# Nanobody substitutions at a helical site on Corallincola acylphosphatase

A tryptophan near the end of a helix is the most distinctive residue of this site on Corallincola acylphosphatase. A valine lies beside it, and a glutamate and a threonine follow before the helix gives way to an arginine-bearing loop. The binder is a nanobody (VHH). Nothing here is measured: all structures and outcomes are computed predictions.

Target sequence: MREARLCLVEGCVQGVGFRYYTQQEALKRGLSGYAKNLVDGRVELLIEGELSAISAMLVWLETGPRTATVESLKIDQVPCANVSEFRTL

Starting nanobody: QLQLVESGGGLVQAGGSLRLSCTASGSIGAAGWFRQGPGKEREFVAYISRSGGSSYYADSVKGRFTISRDNAKNTLYLQMNSLKSEDTAVYYCAASVRRGGEAVIVWGKGTRVTVSS

Backbone model:
Amino acid sequence: MREARLCLVEGCVQGVGFRYYTQQEALKRGLSGYAKNLVDGRVELLIEGELSAISAMLVWLETGPRTATVESLKIDQVPCANVSEFRTL
Amino acid sequence: QLQLVESGGGLVQAGGSLRLSCTASGSIGAAGWFRQGPGKEREFVAYISRSGGSSYYADSVKGRFTISRDNAKNTLYLQMNSLKSEDTAVYYCAASVRRGGEAVIVWGKGTRVTVSS
């Protein structure tokens, strides 16, 4: 079953490679979606794929790349966008 | 090397309660509980942030299960109430840690929960 989660990430997460390393981790796990810098300093993630892979990705995400500091992660279930890539925006 | 050890599983009647524990050999970041039922793929149960300030649950367990943690004891908990036969599974804890500068997920060996009618 394909599912999607929309995540809002707060912390020191822009300008530190966060979107790139998050993209690499998502692709490693067979997930699609995007990582988008928001104007308020947050990163918005769409993570789409198998629930077990999404959930493991979310457990990984708070530790995240060494260069970033994730302070808060808000997660919501959303409808699938049925995308086949994981883009950085 | 970080190790996670689950405990508290067992046989319980439907409608009953169990409390699972997961003790880590060191400090852990965000963590969660997952389960694998007979003939099924492993599925998400609950997530908790490093601080314990944020948590979320699979729809199938919302209102019945509560995840918590005690960071002074490096221990994660899952309080399971109003258990149903569908909750029968091996329950695994998982945690994110930093190893050699990279985030990795460590899994426990699991604890078996059997819910009888």
């Amino acid at each position: 079953m394909r599912e999607a989660r929309l995540c809002l990430v707060e912390g020191c997460v822009q300008g530190v490679g966060f979107r790139y390393y998050t993209q690499q981790e998502a692709l490693k796990r067979g997930l699609s979606g995007y990582a988008k810098n928001l104007v308020d300093g947050r990163v918005e993630l769409l993570i789409e794929g198998e629930l077990s892979a999404i959930s493991a990705m979310l457990v990984w995400l708070e530790t995240g790349p060494r260069t970033a500091t994730v302070e808060s992660l808000k997660i919501d279930q959303v409808p699938c966008a049925n995308v086949s890539e994981f883009r950085t925006l | 090397q970080l190790q996670l050890v689950e405990s508290g599983g067992g046989l319980v009647q439907a409608g009953g309660s169990l409390r699972l524990s997961c003790t880590a050999s060191g400090s852990i970041g965000a963590a969660g509980w997952f389960r694998q039922g007979p003939g099924k793929e492993r599925e998400f149960v609950a997530y908790i942030s490093r601080s314990g300030g944020s948590s979320y649950y699979a729809d199938s367990v919302k209102g019945r299960f509560t995840i918590s943690r005690d960071n002074a004891k490096n221990t994660l908990y899952l309080q399971m109430n109003s258990l149903k036969s569908e909750d029968t599974a091996v329950y695994y804890c998982a945690a994110s840690v930093r190893r050699g500068g990279e985030a990795v997920i460590v899994w426990g060996k699991g604890t078996r929960v059997t819910v009888s009618s």

Numbering is sequential along each chain and follows no antibody scheme. In the starting model, the nanobody's third binding loop (CDR3) meets target Val59, Trp60 and Thr63. Framework residues Phe34, Phe44 and Tyr47 cover target Ser55 and Val59, while the backbones of binder Ala30 and Arg50 hydrogen-bond to target Glu62. Each mutant is made from, and compared with, the incumbent, meaning the best design so far. All substitutions are in the binder.

## 1. Ser49Lys

Ser49Lys is expected to hurt greatly. Ser49, in CDR2, only grazes target Glu62, and with lysine the model finds no reliable placement for the nanobody. A positive charge near a glutamate looks attractive, but the long side chain may not fit beside binder Arg50, whose backbone already engages that residue.

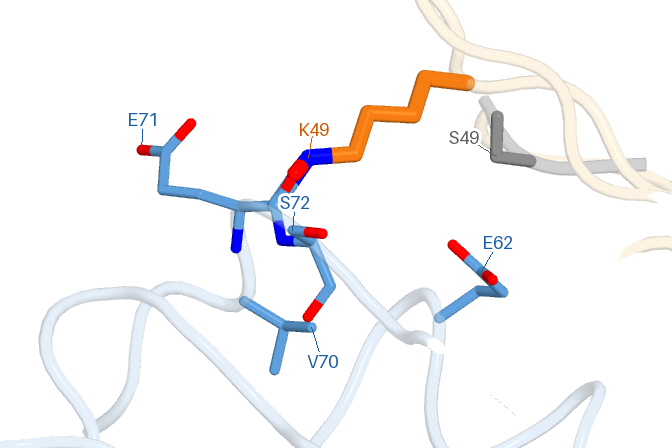
Ser49Lys near target Glu62, Val70 and Glu71, with the old side chain in gray, the new one in orange and target residues in blue. Each close-up shows one of several predicted models, with close polar atoms joined by dashes; a bond that most other predictions lack is treated as absent in the text.

## 2. Ala103Leu

The prediction for Ala103Leu is that it hurts severely. Ala103, in CDR3, hydrogen-bonds through its backbone to target Trp60 and nestles against Trp60, Thr63 and Gly64. The leucine mutant has no well-defined complex, which suggests that a space suited to a methyl group cannot take a larger hydrophobe.

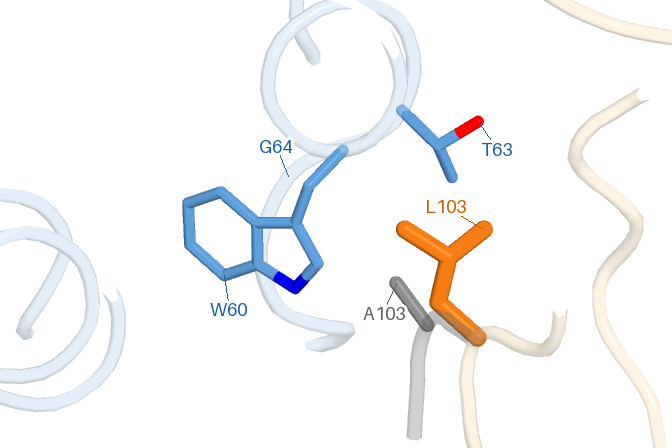
Ala103Leu beside target Trp60, Thr63 and Gly64.

## 3. Gly101Ala/Ile105Val

Together, Gly101Ala/Ile105Val are expected to make little difference, and the starting design remains the incumbent. Binder residue 101 brushes target Arg66 as either glycine or alanine. Further along CDR3, valine keeps the isoleucine's contacts with target Val59 and Trp60 but no longer reaches Ala56. This mutant alone cannot distinguish two neutral substitutions from two that cancel.

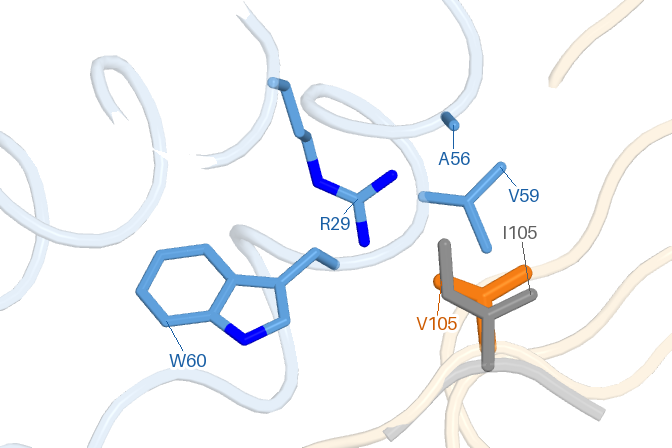
Ile105Val with target Ala56, Val59 and Trp60.

## 4. Ser54Arg

Ser54Arg is expected to hurt. Ser54 lies in CDR2 at the rim of the interface, in marginal contact with target Leu73, and the arginine mutant cannot be placed with confidence. A large charged group may be a poor neighbor for leucine, although so light a contact explains little.

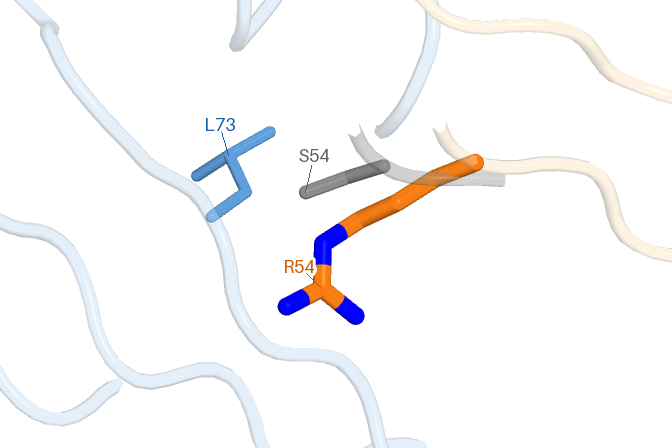
Ser54Arg next to target Leu73.

## 5. Ile105Val

On its own, Ile105Val is expected to help, and this mutant becomes the incumbent. Valine again gives up target Ala56 while staying against Val59 and Trp60. It retains the branched, nonpolar character of isoleucine with one carbon fewer, and may sit more easily on the helix. Comparison with mutant 3 suggests that Gly101Ala offsets this gain, perhaps by restricting the loop's backbone.

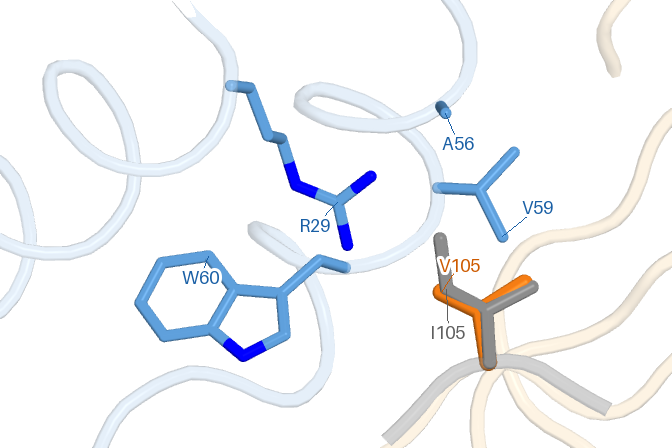
Ile105Val among target Arg29, Ala56, Val59 and Trp60.

## 6. Ala103Pro

Ala103Pro, made on the Val105 incumbent, is predicted to hurt badly. Alanine's backbone hydrogen bond to target Trp60 and its packing at the helix end give way to an uncertain complex. Proline is compact, but it lacks an amide hydrogen and constrains the backbone, so it probably disturbs the local geometry.

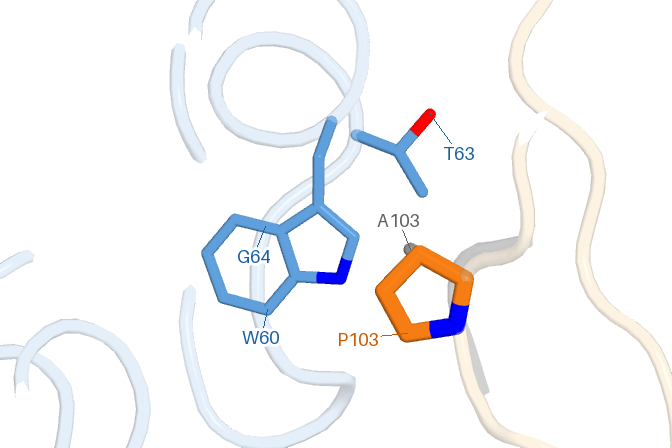
Ala103Pro with target Trp60, Thr63 and Gly64.

## 7. Ala95Met

Ala95Met is expected to hurt by a wide margin. Ala95 sits at the base of CDR3, only just reaching target Val59, and no dependable arrangement emerges with methionine. A light contact need not mean there is room to fill: the longer side chain may crowd the helix or the nanobody's own loop.

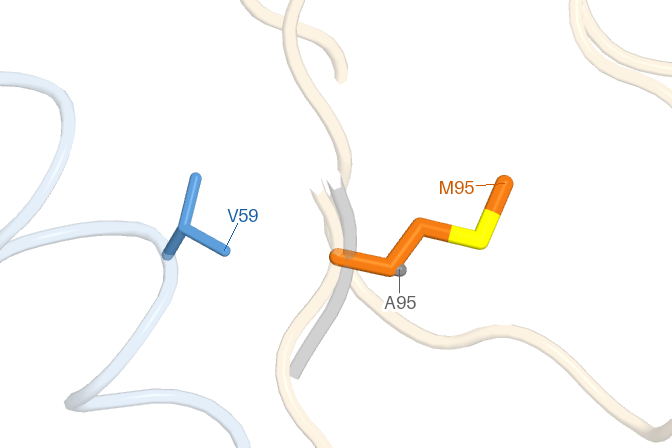
Ala95Met near target Val59.

## 8. Ala103Phe

The model expects Ala103Phe to hurt greatly. An aromatic ring could in principle stack on target Trp60, but the snug alanine contacts with Trp60, Thr63 and Gly64 are replaced by no convincing interface. As with leucine, excess bulk is the likely cause.

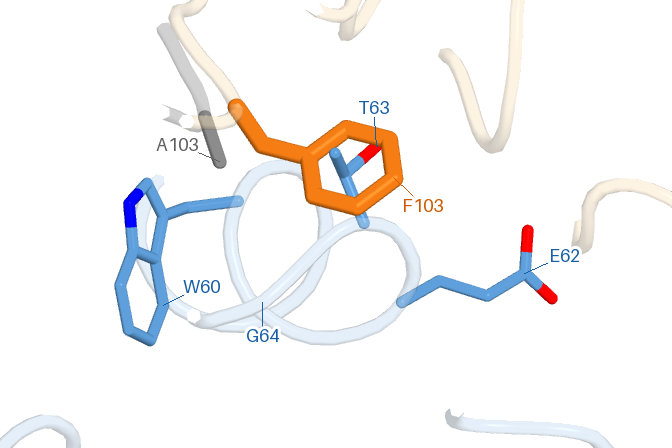
Ala103Phe, overlaid on the earlier design's pose, with target Trp60, Glu62, Thr63 and Gly64.

## 9. Tyr56Arg

Tyr56Arg is expected to hurt substantially. In the incumbent, Tyr56, just beyond CDR2, lays its ring on target Leu58 and Ile75 and hydrogen-bonds to Ser55. With arginine, the nanobody's position becomes unreliable. Arginine can donate hydrogen bonds, but it presumably cannot replace an aromatic face on this nonpolar patch.

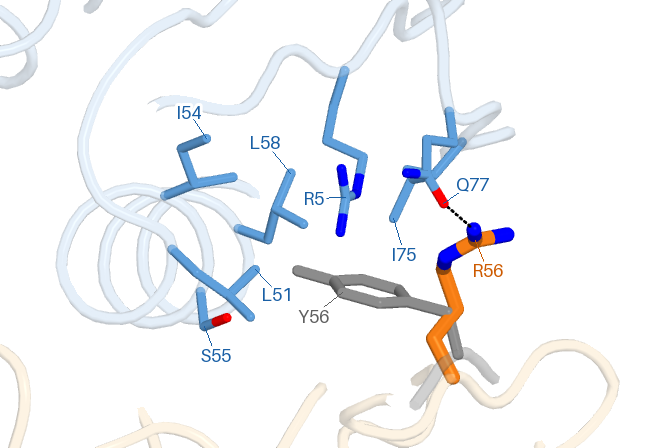
Tyr56Arg with target Arg5, Ser55, Leu58 and Ile75.

## 10. Ser96Asp/Gly100Ser

The pair Ser96Asp/Gly100Ser is predicted to hurt severely. Ser96 rests on target Val59 and hydrogen-bonds to its backbone and to Thr63, whereas Gly100 has no consistent partner. The mutant yields no trustworthy complex. Aspartate would press a charge against the helix and could not donate a hydrogen bond as serine does, but Gly100Ser may share the blame.

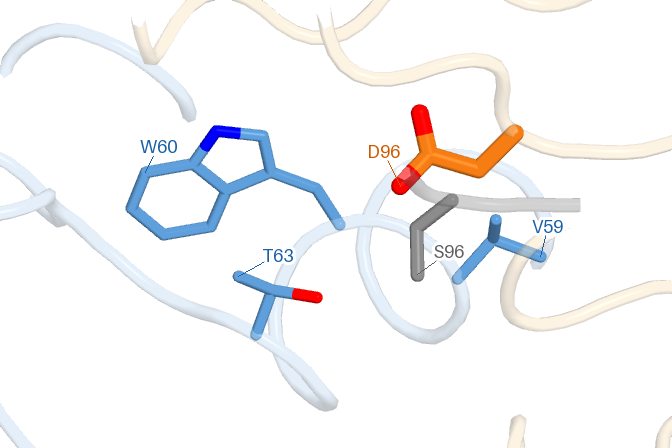
Ser96Asp beside target Val59, Trp60 and Thr63.

## 11. Ser96Met

Ser96Met is expected to hurt greatly. Methionine removes the hydroxyl facing target Val59 and Thr63, and the model no longer settles on a binding mode. Since methionine is uncharged, either its size or the loss of hydrogen bonding could be responsible.

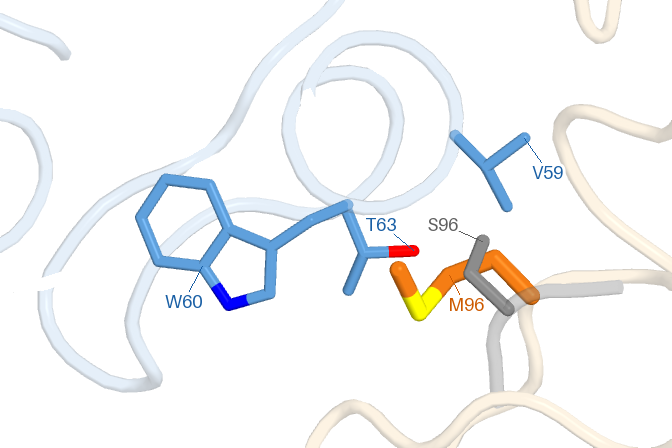
Ser96Met with target Val59, Trp60 and Thr63.

## 12. Val97Ala

Val97Ala is expected to help greatly, and it joins Ile105Val in the incumbent. Both valine and alanine make only glancing contact with target Thr63, so the local contacts do not explain the gain. Elsewhere, binder Phe34 now packs against target Ala56. One possibility is that a smaller side chain lets CDR3 relax and the framework settle closer to the helix.

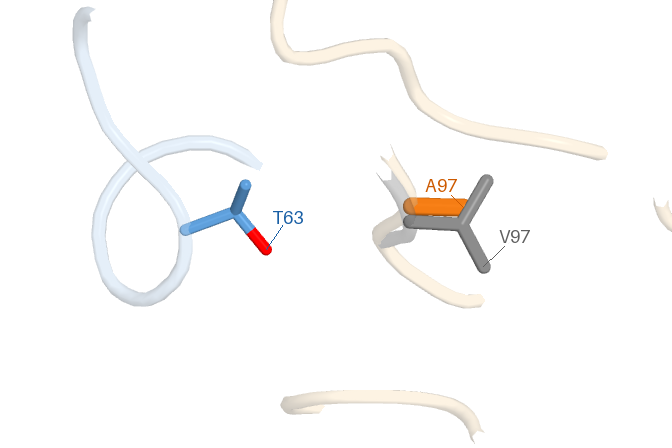
Val97Ala near target Thr63.

## 13. Tyr56Trp/Ala103Tyr

In combination, Tyr56Trp/Ala103Tyr are expected to hurt badly. They alter both the tyrosine on target Ser55, Leu58 and Ile75 and the alanine against Trp60, leaving the complex poorly defined. Tyrosine at 103 fits the pattern of bulky residues failing there, so the effect of tryptophan at 56 remains unknown.

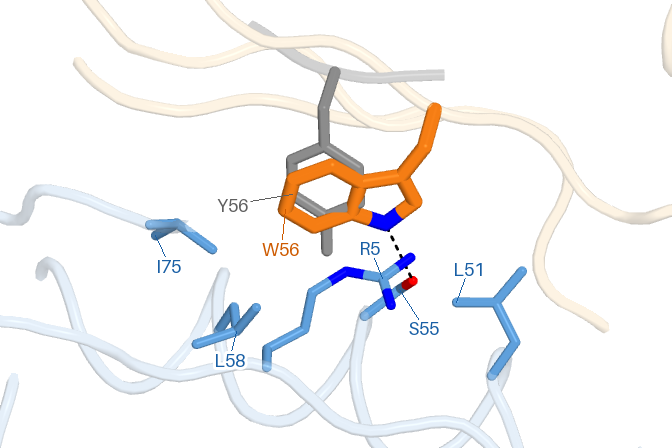
Tyr56Trp with target Leu51, Ser55, Leu58 and Ile75.

## 14. Ser96Asp/Arg98Lys

Ser96Asp/Arg98Lys is predicted to hurt heavily. Alongside the Ser96 hydrogen bonds, binder Arg98 bonds to the backbone of target Thr63 and Gly64 and lies against Thr63 and Arg66. No credible pose remains in the mutant. Lysine keeps the charge but lacks arginine's flat array of hydrogen-bond donors, which may matter at a helix end. However, Ser96Asp also appears in mutant 10 and could account for the loss alone.

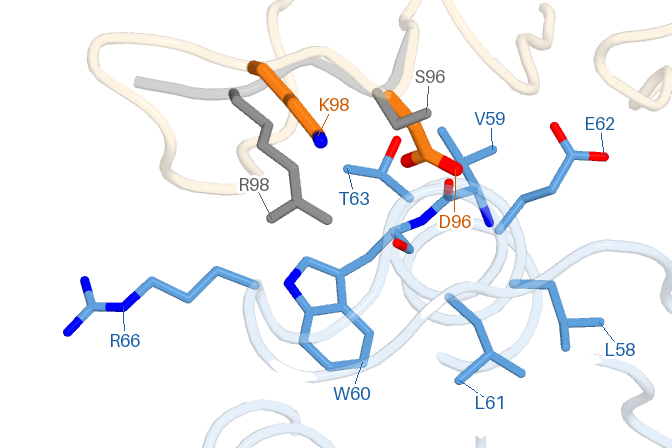
Ser96Asp/Arg98Lys, overlaid on the earlier design's pose, with target Val59, Trp60, Thr63 and Arg66.

## 15. Ser96Gly/Gly100Asp

Ser96Gly/Gly100Asp is expected to help, and both substitutions pass into the incumbent. Glycine gives up the serine's hydrogen bonds and only skims target Val59 and Thr63. Gly100 lightly touches target Arg66 in the preceding incumbent, whereas Asp100 has no persistent target contact. Binder Arg50 gains packing against target Glu62.

Neither substitution can be credited separately. The serine's hydrogen bonds appear dispensable in this setting, which makes limited space the likelier explanation for the earlier results at position 96.

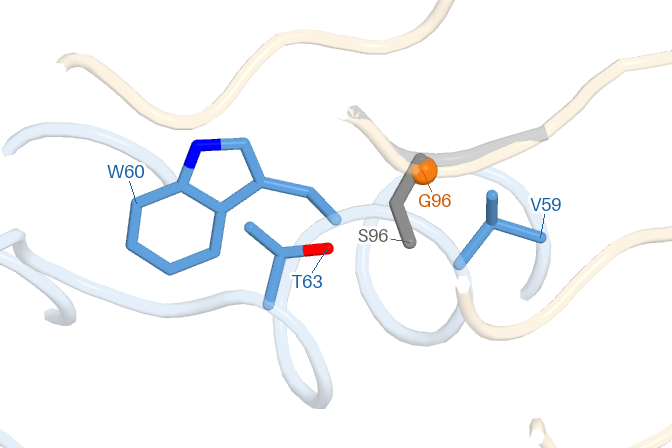
Ser96Gly beside target Val59, Trp60 and Thr63.

## 16. Val105Tyr

Val105Tyr is expected to hurt severely. Valine fits against target Val59 and Trp60, while tyrosine leaves the nanobody without a secure placement. Valine outperforms both isoleucine and tyrosine, suggesting that this position suits a compact aliphatic side chain.

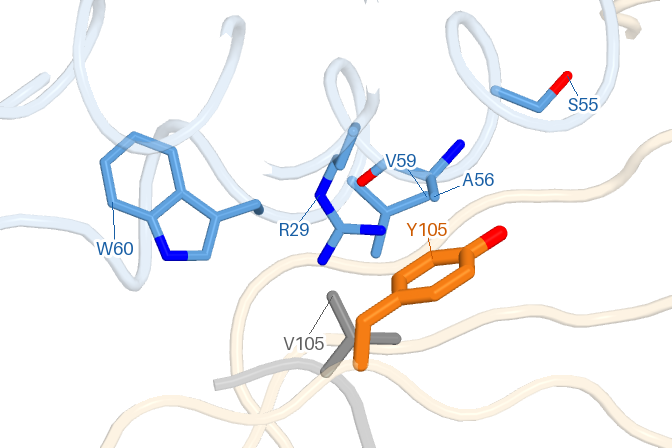
Val105Tyr among target Arg29, Ala56, Val59 and Trp60.

## 17. Glu102Asp

Glu102Asp is expected to be about neutral, so the incumbent keeps glutamate. Either acid forms a salt bridge from CDR3 to target Arg66. The pairing apparently tolerates a side chain that is shorter by one methylene.

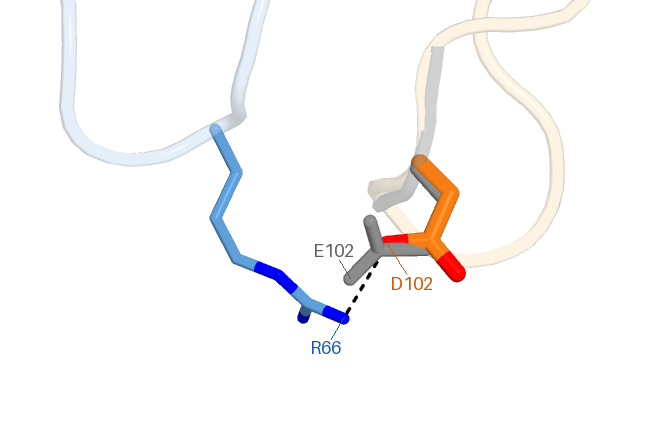
Glu102Asp with target Arg66.

## 18. Gly96Thr

According to the model, Gly96Thr hurts greatly. Glycine sits just within reach of target Val59 and Thr63, and the threonine mutant has no clear docking arrangement. Threonine restores a hydroxyl but adds a branch close to the backbone, consistent with crowding at this position.

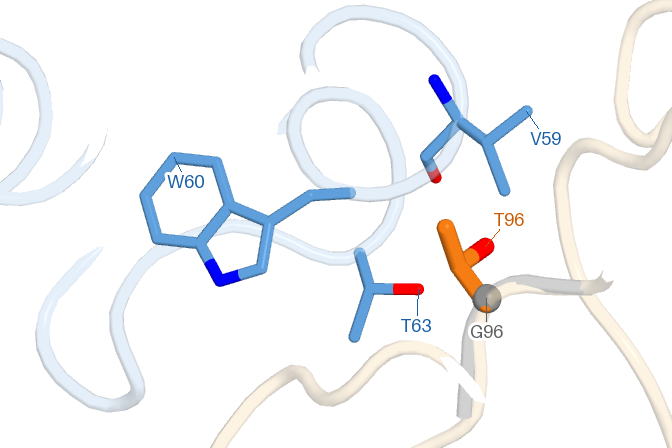
Gly96Thr, overlaid on the earlier design's pose, with target Val59, Trp60 and Thr63.

## The resulting design and what the target favors

The best design overall is mutant 15, which carries Ser96Gly/Val97Ala/Gly100Asp/Ile105Val. It is predicted to be far better than the starting nanobody, and its interface is modelled with confidence.

Final nanobody: QLQLVESGGGLVQAGGSLRLSCTASGSIGAAGWFRQGPGKEREFVAYISRSGGSSYYADSVKGRFTISRDNAKNTLYLQMNSLKSEDTAVYYCAAGARRDGEAVVVWGKGTRVTVSS

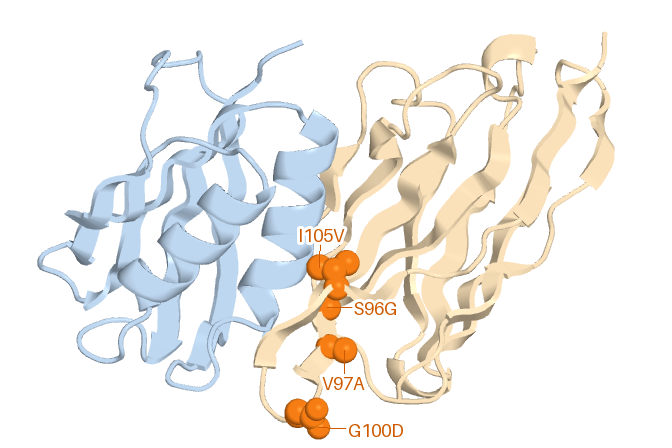
The whole final complex, with the target in pale blue, the binder in pale orange and side chains that differ from the start as orange spheres.

The predictions favor aromatic cover along the target helix. Binder Phe34 and Phe44 together span target Leu51, Ser52, Ser55 and Ala56, while Tyr47 and Tyr56 share the patch formed by target Leu58 and Ile75. Polar contacts hold the helix end and the adjoining loop. Binder Ala30 and Arg50 engage target Glu62 through their backbones, and Arg50 adds a salt bridge to it and a hydrogen bond to the backbone of target Val70. Binder Arg98 bonds to the backbone of target Thr63 and Gly64, and either acid at binder position 102 pairs with target Arg66.

Around target Val59, Trp60 and Thr63, the predictions favor small CDR3 residues: alanine at 95, 97 and 103, valine at 105, and glycine at 96, tested only together with Asp100. They disfavor added bulk at 95, 96, 103 and 105, proline at 103, and long basic side chains at 49, 54 and 56. On this surface, the modelled gains come with trimming the CDR3 side chains near the helix while keeping the surrounding aromatic and charged residues in place.